Target, a winged helix-turn-helix domain-containing protein from Pseudonocardiaceae: MTHTVRVHDRPVPLTRKEFELLTLLACHPGDVVGRRQILRQVWDDDDLTRSRTIDTHVNSLRRKLGSSDWVVTVRGVGFRLAEI

Starting antibody Fv, with its heavy (HC) and light (LC) chains each numbered sequentially: VH: QVQLLESGGKLVKPGGSLRLSCAASGFTFSRFIMIWIRQAPGKGLEWISYISTGGFRKIYADSLMGRFTISRDNAKNSLYLQMNSLRTEDTAVYYCARRPSLLFKINDDPSDRGHWGQGTLVTVSS VL: DIVMTQSPLSLPVTPGEPASISCRSSQSLQFGDGYNLLEWYLQKPGQSPQLLIYLASYRASGVPDRFSGSGSGTDFTLKISRVEAEDAGVYYCMQALSSRRTFGGGTKVEIK

Backbone model:
């Protein structure tokens, strides 16, 4: 089943995990969400050696949202949404 | 209904200090970026400061020259502005405002409408 | 800081007529795939400012469709197709590209 988020009233269909990741980032506007928190809350996982899964999903989000600018990587920490 | 109520504005002598408060109600305060904006009498709007939802990112206008500190207490639904070394050019109405999410609308409709308080007047005069 | 320049400073308008306000930035406000981080606010007499337009061209909730925004890069325009008495006030543009937001100087729209 496809989950839909709207970007300026344009629907963007996402997978379940992409939707959960984006929703988590959107609950913390302006702040970085750490990799451990992302793994726990989106993948129910506590193993940081598996954090490459996050990067794969972030890359997919960037493509589907139409720009890499939407999700900001904070090296060594995690990710946040662009501050708009 | 969303409410933002500023308080603490008063007459202060140059060099003095003042703490402004902004009480929030009618929304989940901890989910919103908050900002301070001021307007000198008869003048335009000036953005002053920004604080992220958790308070970990704080950004200030260069014109403040490090004299002001923004903070928030999410348990008390309150935003603060500590103003030190006040100058006559700091005389203004000070507004607190919540920053809406303008890029994403996910299930719950986070309003794209900004909401501003009514303002509190700070007068810096001898 | 990004400098925002508005014109005209004052704009007297007859009710029912169109109005046009210009805003220019000292740097491009483009973000991502062609979004422009420019907002328009209206401050009616005795009131706090309210958001009209975001991302240069999108109307905020509850804003009548007589308001439209356009432009890209450094040059932006707010248009009111048929001005009404309730549209009187001071209009401000603001850039949201830099973390240190800046406002234009304002355009006072007066109904004659």

Every structure and binding outcome here comes from prediction, and none from measurement.

## Design 1

What does HC G54D/I59V with LC Y35N do?

Prediction: Computed binding goes down sharply. In the parent, the HC G54 backbone hydrogen-bonds to target D31, LC Y35 rests against target H8, and HC I59 makes no lasting contact. The mutant cannot be placed reliably. An acid beside target D31 may be repelled, and the lost aromatic ring may add to the cost.

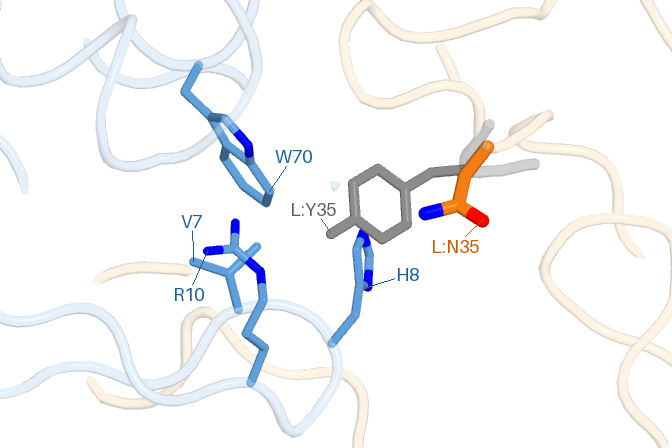
LC Y35N near target V7, H8, R10 and W70, with the old side chain gray, the new one orange and target residues blue. Dashes in these pictures mark polar contacts in a single prediction; the text follows the consensus of the predictions, so the two can differ.

## Design 2

How does the charge reversal HC R31D in CDR-H1 fare?

Prediction: It is computed to be unfavorable. HC R31 only grazes target P29, and the mutant's position on the target is uncertain, so the contacts do not explain the drop.

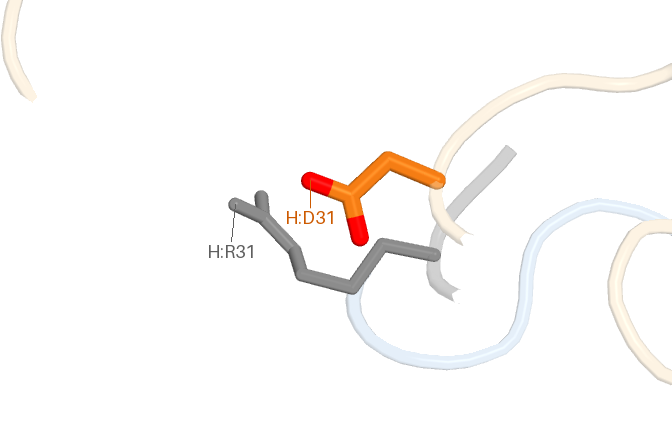
HC R31D, with no target residue close enough to draw.

## Design 3

What follows from HC G55D in CDR-H2?

Prediction: Computed binding is essentially unchanged, and the parent stays. Glycine and aspartate alike only brush target D31, which may be why an acid is tolerated here. A new hydrogen bond from HC N107 to the target T2 backbone brings no evident gain.

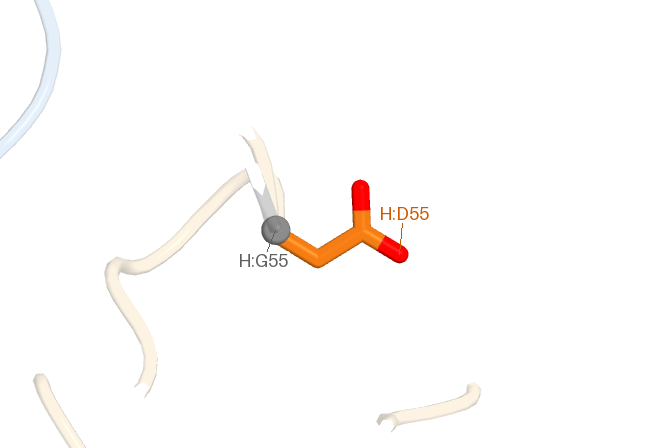
HC G55D, with no target residue near enough to show.

## Design 4

What happens with HC R57W/F104Y plus LC Y54S/S99G?

Prediction: The set is computed to be strongly unfavorable. In the parent, HC R57 forms a salt bridge with target E83, and HC F104 sits among target V5, L22, W70 and L81. Both LC sites make only marginal contact. No dependable complex emerges, but removing the charge and pushing a hydroxyl into a nonpolar patch are plausible costs.

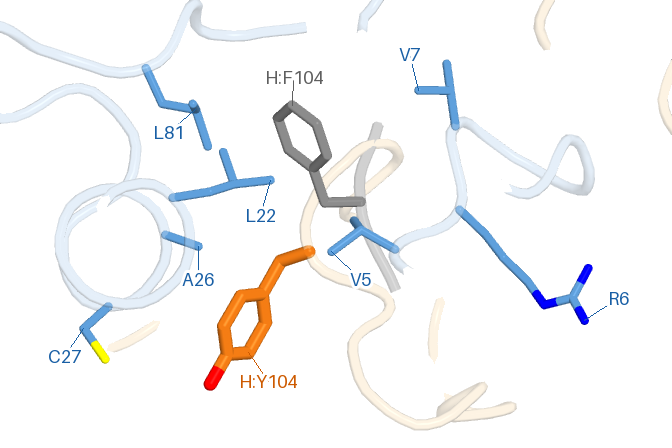
HC F104Y among target residues including V5, L22 and L81.

## Design 5

Which way does HC T53I/R99D/L103F move computed binding?

Prediction: It goes far down. The parent's HC T53 hydrogen-bonds to target P29 and D31, HC L103 lies against target W70 and I84, and HC R99 skims I84. Isoleucine lacks threonine's hydroxyl, a possible cause, though the mutant's geometry is uncertain and no mutation is isolated.

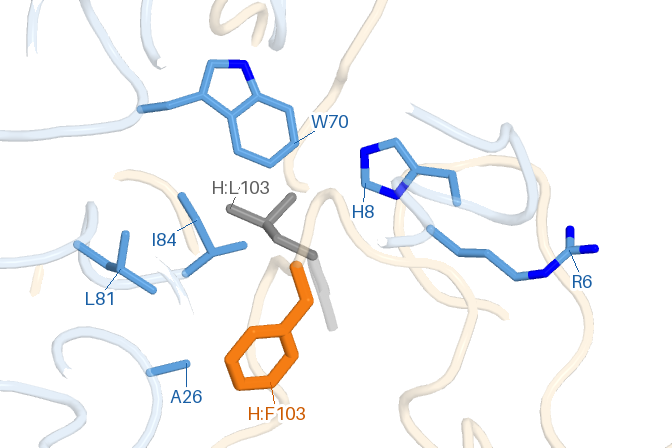
HC L103F laid onto the parent's pose, near target H8, W70, L81 and I84.

## Design 6

What does HC R57S do on its own?

Prediction: Computed binding goes down. This CDR-H2 arginine pairs with target E83 while sitting near the like charge of target R80. The serine mutant has no trustworthy placement, but the result suggests that the salt bridge outweighs the repulsion.

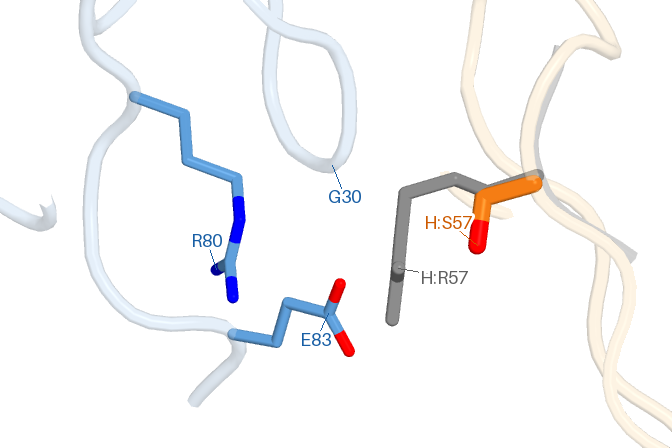
HC R57S beside target G30, R80 and E83.

## Design 7

How does HC S52Y/R57Y/N107M compare with the parent?

Prediction: It is computed to be much less favorable. Small HC S52 fits against target G30 and hydrogen-bonds to D31, whereas HC N107 hardly reaches target F19. The new contacts are uncertain. Tyrosine may crowd the target loop at HC 52, and at HC 57 it cannot keep the salt bridge.

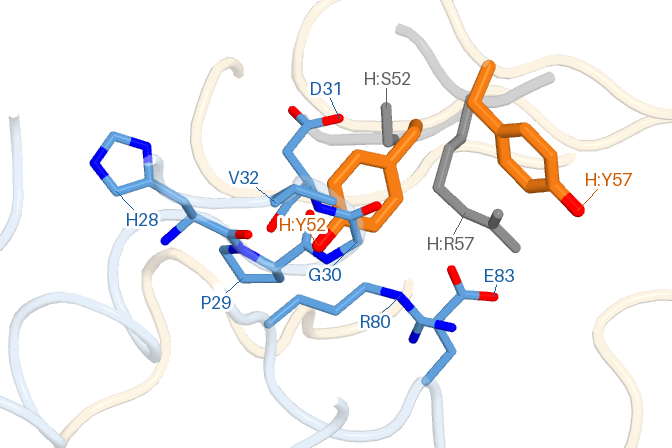
HC S52Y/R57Y laid onto the parent's pose, near target G30, D31, R80 and E83.

## Design 8

What comes of HC S52D/F56Y with LC Y35T?

Prediction: Computed binding falls steeply. HC S52 and F56 both meet target D31 in the parent, and LC Y35 lies on target H8. With no reliable model of the mutant complex, repulsion between HC D52 and target D31 is only an inference, as is lost packing at H8.

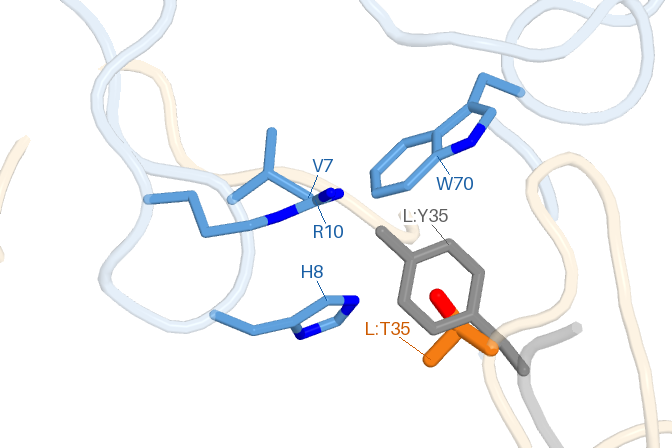
LC Y35T laid onto the parent's pose, near target V7, H8, R10 and W70.

## Design 9

What is the effect of HC Y50F/I106V plus LC G32D?

Prediction: The combination is computed to be unfavorable. In the parent, HC Y50 touches target E83, HC I106 touches target F19, and the LC G32 backbone hydrogen-bonds to target D69. Where the mutant sits is unclear. Trimming the HC side chains or placing an acid by target D69 could each contribute.

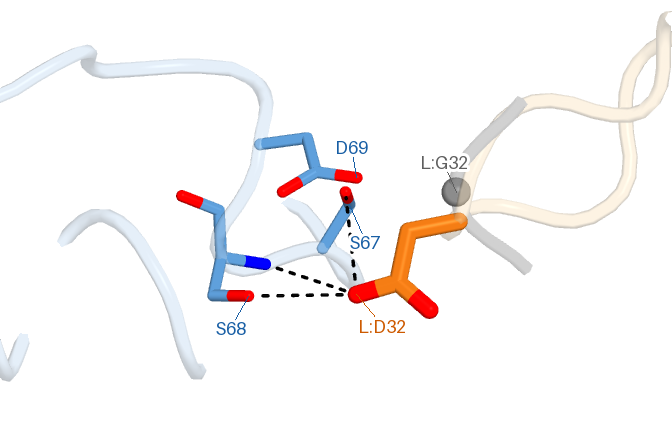
LC G32D beside target S67, S68 and D69.

## Design 10

How does HC N107Q with LC F31L/L37D turn out?

Prediction: Computed binding goes down by a wide margin. The parent's LC F31 covers target D69, A82 and I84, LC L37 also meets I84, and HC N107 is peripheral. The mutant finds no convincing placement, perhaps because a smaller side chain and an acid make poor neighbors for nonpolar target I84.

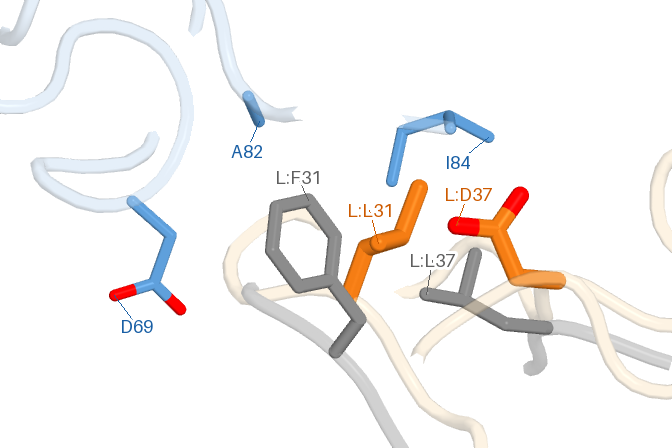
LC F31L/L37D laid onto the parent's pose, near target D69, A82 and I84.

## Design 11

What does HC F104L in CDR-H3 do on its own?

Prediction: Computed binding goes up sharply, and this design becomes the parent. Leucine keeps phenylalanine's contacts with target W70 and L81 but gives up V5 and L22. HC I106 now reaches target L22, while HC R99 settles against target E83 and hydrogen-bonds to its backbone. A smaller, still nonpolar side chain may let the whole loop seat better.

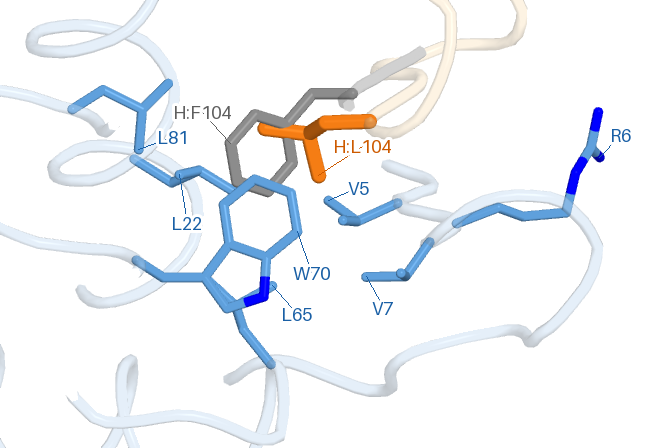
HC F104L among target residues including V5, L22, W70 and L81.

## Design 12

What happens on adding HC I33T/F56Y/S101R?

Prediction: The trio is computed to be favorable and is carried forward. HC T33 keeps target P29 but releases G30 and E83, and HC Y56 stays on target D31. Where HC S101 only grazed target I84, arginine lies against A26 and I84 and hydrogen-bonds to the A26 backbone. HC L104 gains a backbone hydrogen bond with target I84, while HC R99 and LC S99 lose their hold on target E83. Arginine's reach may help, but its share cannot be separated.

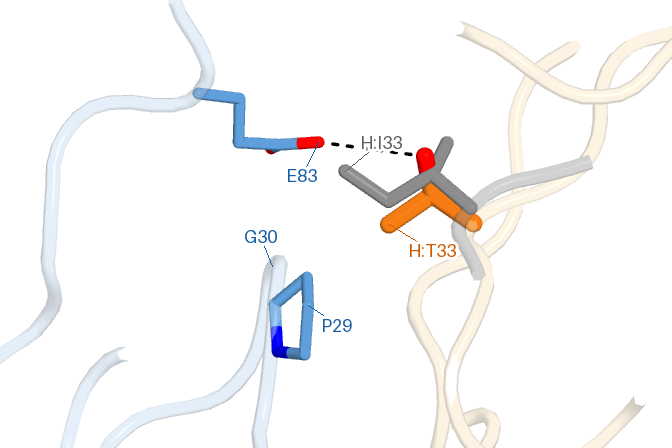
HC I33T beside target P29, G30 and E83.

## Design 13

How does HC T53L in CDR-H2 fare?

Prediction: Computed binding goes down. Leucine touches target H28 and P29 and keeps the backbone-to-backbone bond with P29. It loses threonine's side-chain hydrogen bonds to target D31 and the P29 backbone, suggesting that a hydroxyl matters more here than nonpolar bulk. Elsewhere, HC R101 loses packing against target A26, and HC K105 nears the like charge of target R6.

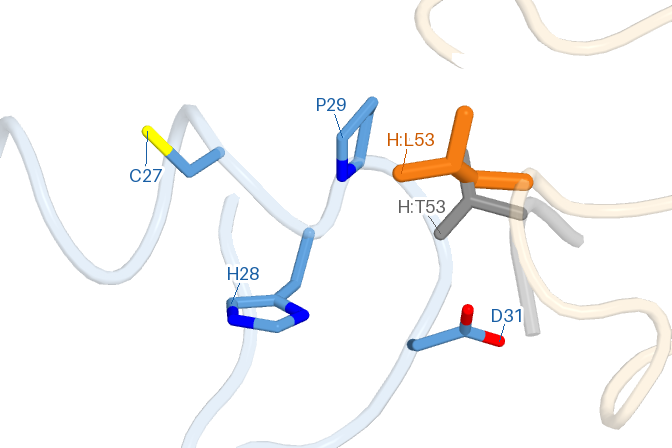
HC T53L beside target C27, H28, P29 and D31.

## Design 14

What follows from HC R101I/L104R/K105E in CDR-H3?

Prediction: These mutations are computed to be highly unfavorable. HC R104 leaves target W70, L81 and I84 for R6 and H8. HC E105 trades a backbone bond with target R6 for a salt bridge and packing at V5 and R6. HC I101 touches target A26 and P29, losing I84 and the A26 hydrogen bond. HC L103 moves from target H8 and I84 to L22 and L81. The loop appears to slip, possibly to keep arginine out of the nonpolar patch.

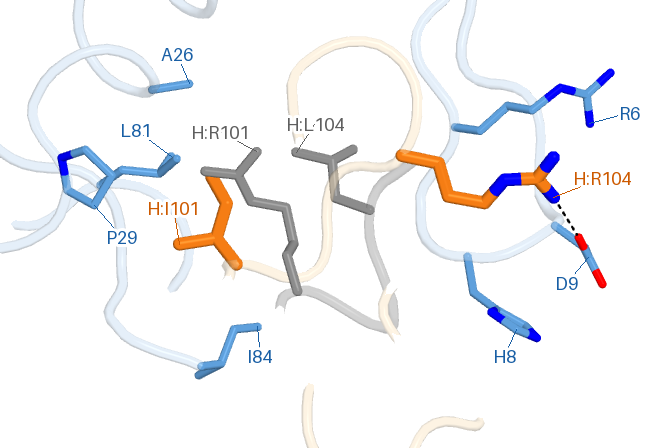
HC R101I/L104R, with the old binder laid onto the new pose, near target R6, H8, A26 and P29.

## Design 15

What is the effect of HC T53S/L102V plus LC G34E/A96V?

Prediction: Computed binding goes up, making this the new parent. HC S53 preserves threonine's contacts with target P29 and D31. HC V102 and LC V96 remain marginal at target I84, with HC V102 also brushing H8. LC 34 has no stable contact before or after, and neighboring LC D33 loses a salt bridge to target R10. These contacts do not account for the gain.

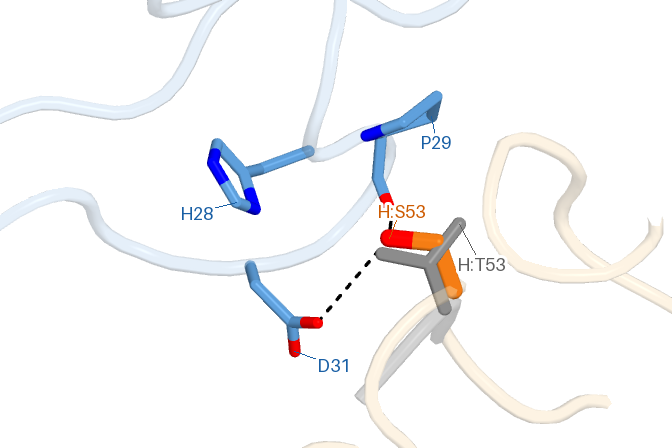
HC T53S beside target H28, P29 and D31.

## Design 16

How does HC S53T/R101S/G114E with LC Y58N compare?

Prediction: It is computed to be unfavorable. HC T53 keeps the same contacts, and HC 114 stays off the interface. HC S101 replaces arginine's packing on target I84 and bond to the A82 backbone with a bond to the I84 backbone. LC N58 likewise exchanges packing on target H8 for a hydrogen bond. HC L104 loses its backbone bond with target I84, and LC F31 leaves target A82. Reduced packing is a plausible cause.

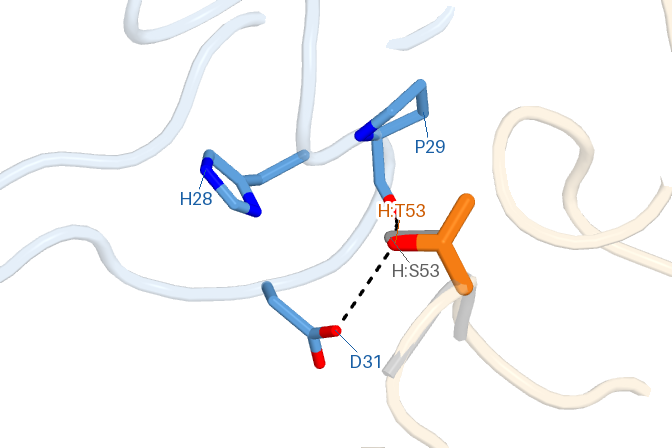
HC S53T beside target H28, P29 and D31.

## Design 17

What does HC S52L in CDR-H2 do?

Prediction: Computed binding goes down heavily. Leucine still touches target G30 but cannot make serine's hydrogen bond to D31. HC T33 also comes off target P29, and HC Y50 off target E83. HC R99 gains contacts with E83, including a salt bridge, which apparently do not compensate. The site seems to need a small, neutral hydrogen-bond donor.

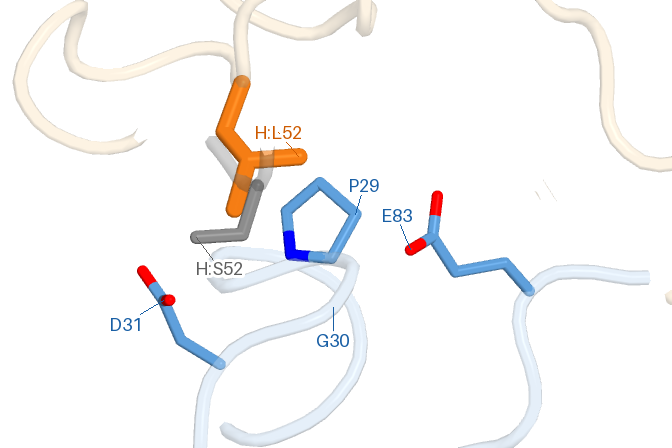
HC S52L beside target P29, G30, D31 and E83.

## What the predictions favor

Design 15 is the best overall, with computed binding far above the start. It carries HC I33T/T53S/F56Y/S101R/L102V/F104L and LC G34E/A96V.

Its sequence: VH: QVQLLESGGKLVKPGGSLRLSCAASGFTFSRFTMIWIRQAPGKGLEWISYISSGGYRKIYADSLMGRFTISRDNAKNSLYLQMNSLRTEDTAVYYCARRPRVLLKINDDPSDRGHWGQGTLVTVSS VL: DIVMTQSPLSLPVTPGEPASISCRSSQSLQFGDEYNLLEWYLQKPGQSPQLLIYLASYRASGVPDRFSGSGSGTDFTLKISRVEAEDAGVYYCMQVLSSRRTFGGGTKVEIK

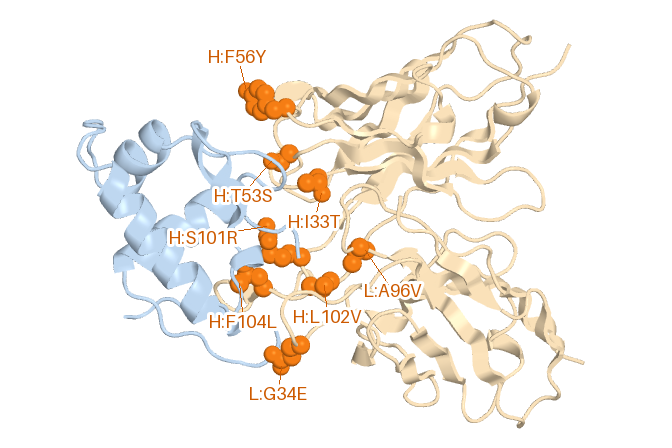
The whole final complex, with the target pale blue, the binder pale orange and side chains that differ from the start as orange spheres.

The predictions favor nonpolar CDR-H3 side chains at HC 103, 104 and 106 against target F19, L22, W70, L81 and I84, with backbone hydrogen bonds along target T4, R6 and H8. Leucine over phenylalanine at HC 104 is the only gain traced to a single mutation. At the target's P29 to D31 loop, they favor small hydroxyl side chains: serine at HC 52, and serine or threonine at HC 53. Arginine at HC 57 supplies a partner for target E83.

Arginine at HC 101, aromatic rings at LC 31, 35 and 58, and leucine at LC 37 surround target I84 and H8, though their support comes only from combined mutations. The predictions disfavor bulky replacements at HC 52 and 53, removing the charge at HC 57, and aspartate at HC 31. Less certainly, they argue against acids at HC 52 and 54, next to target D31, and against polar or charged groups at HC 104.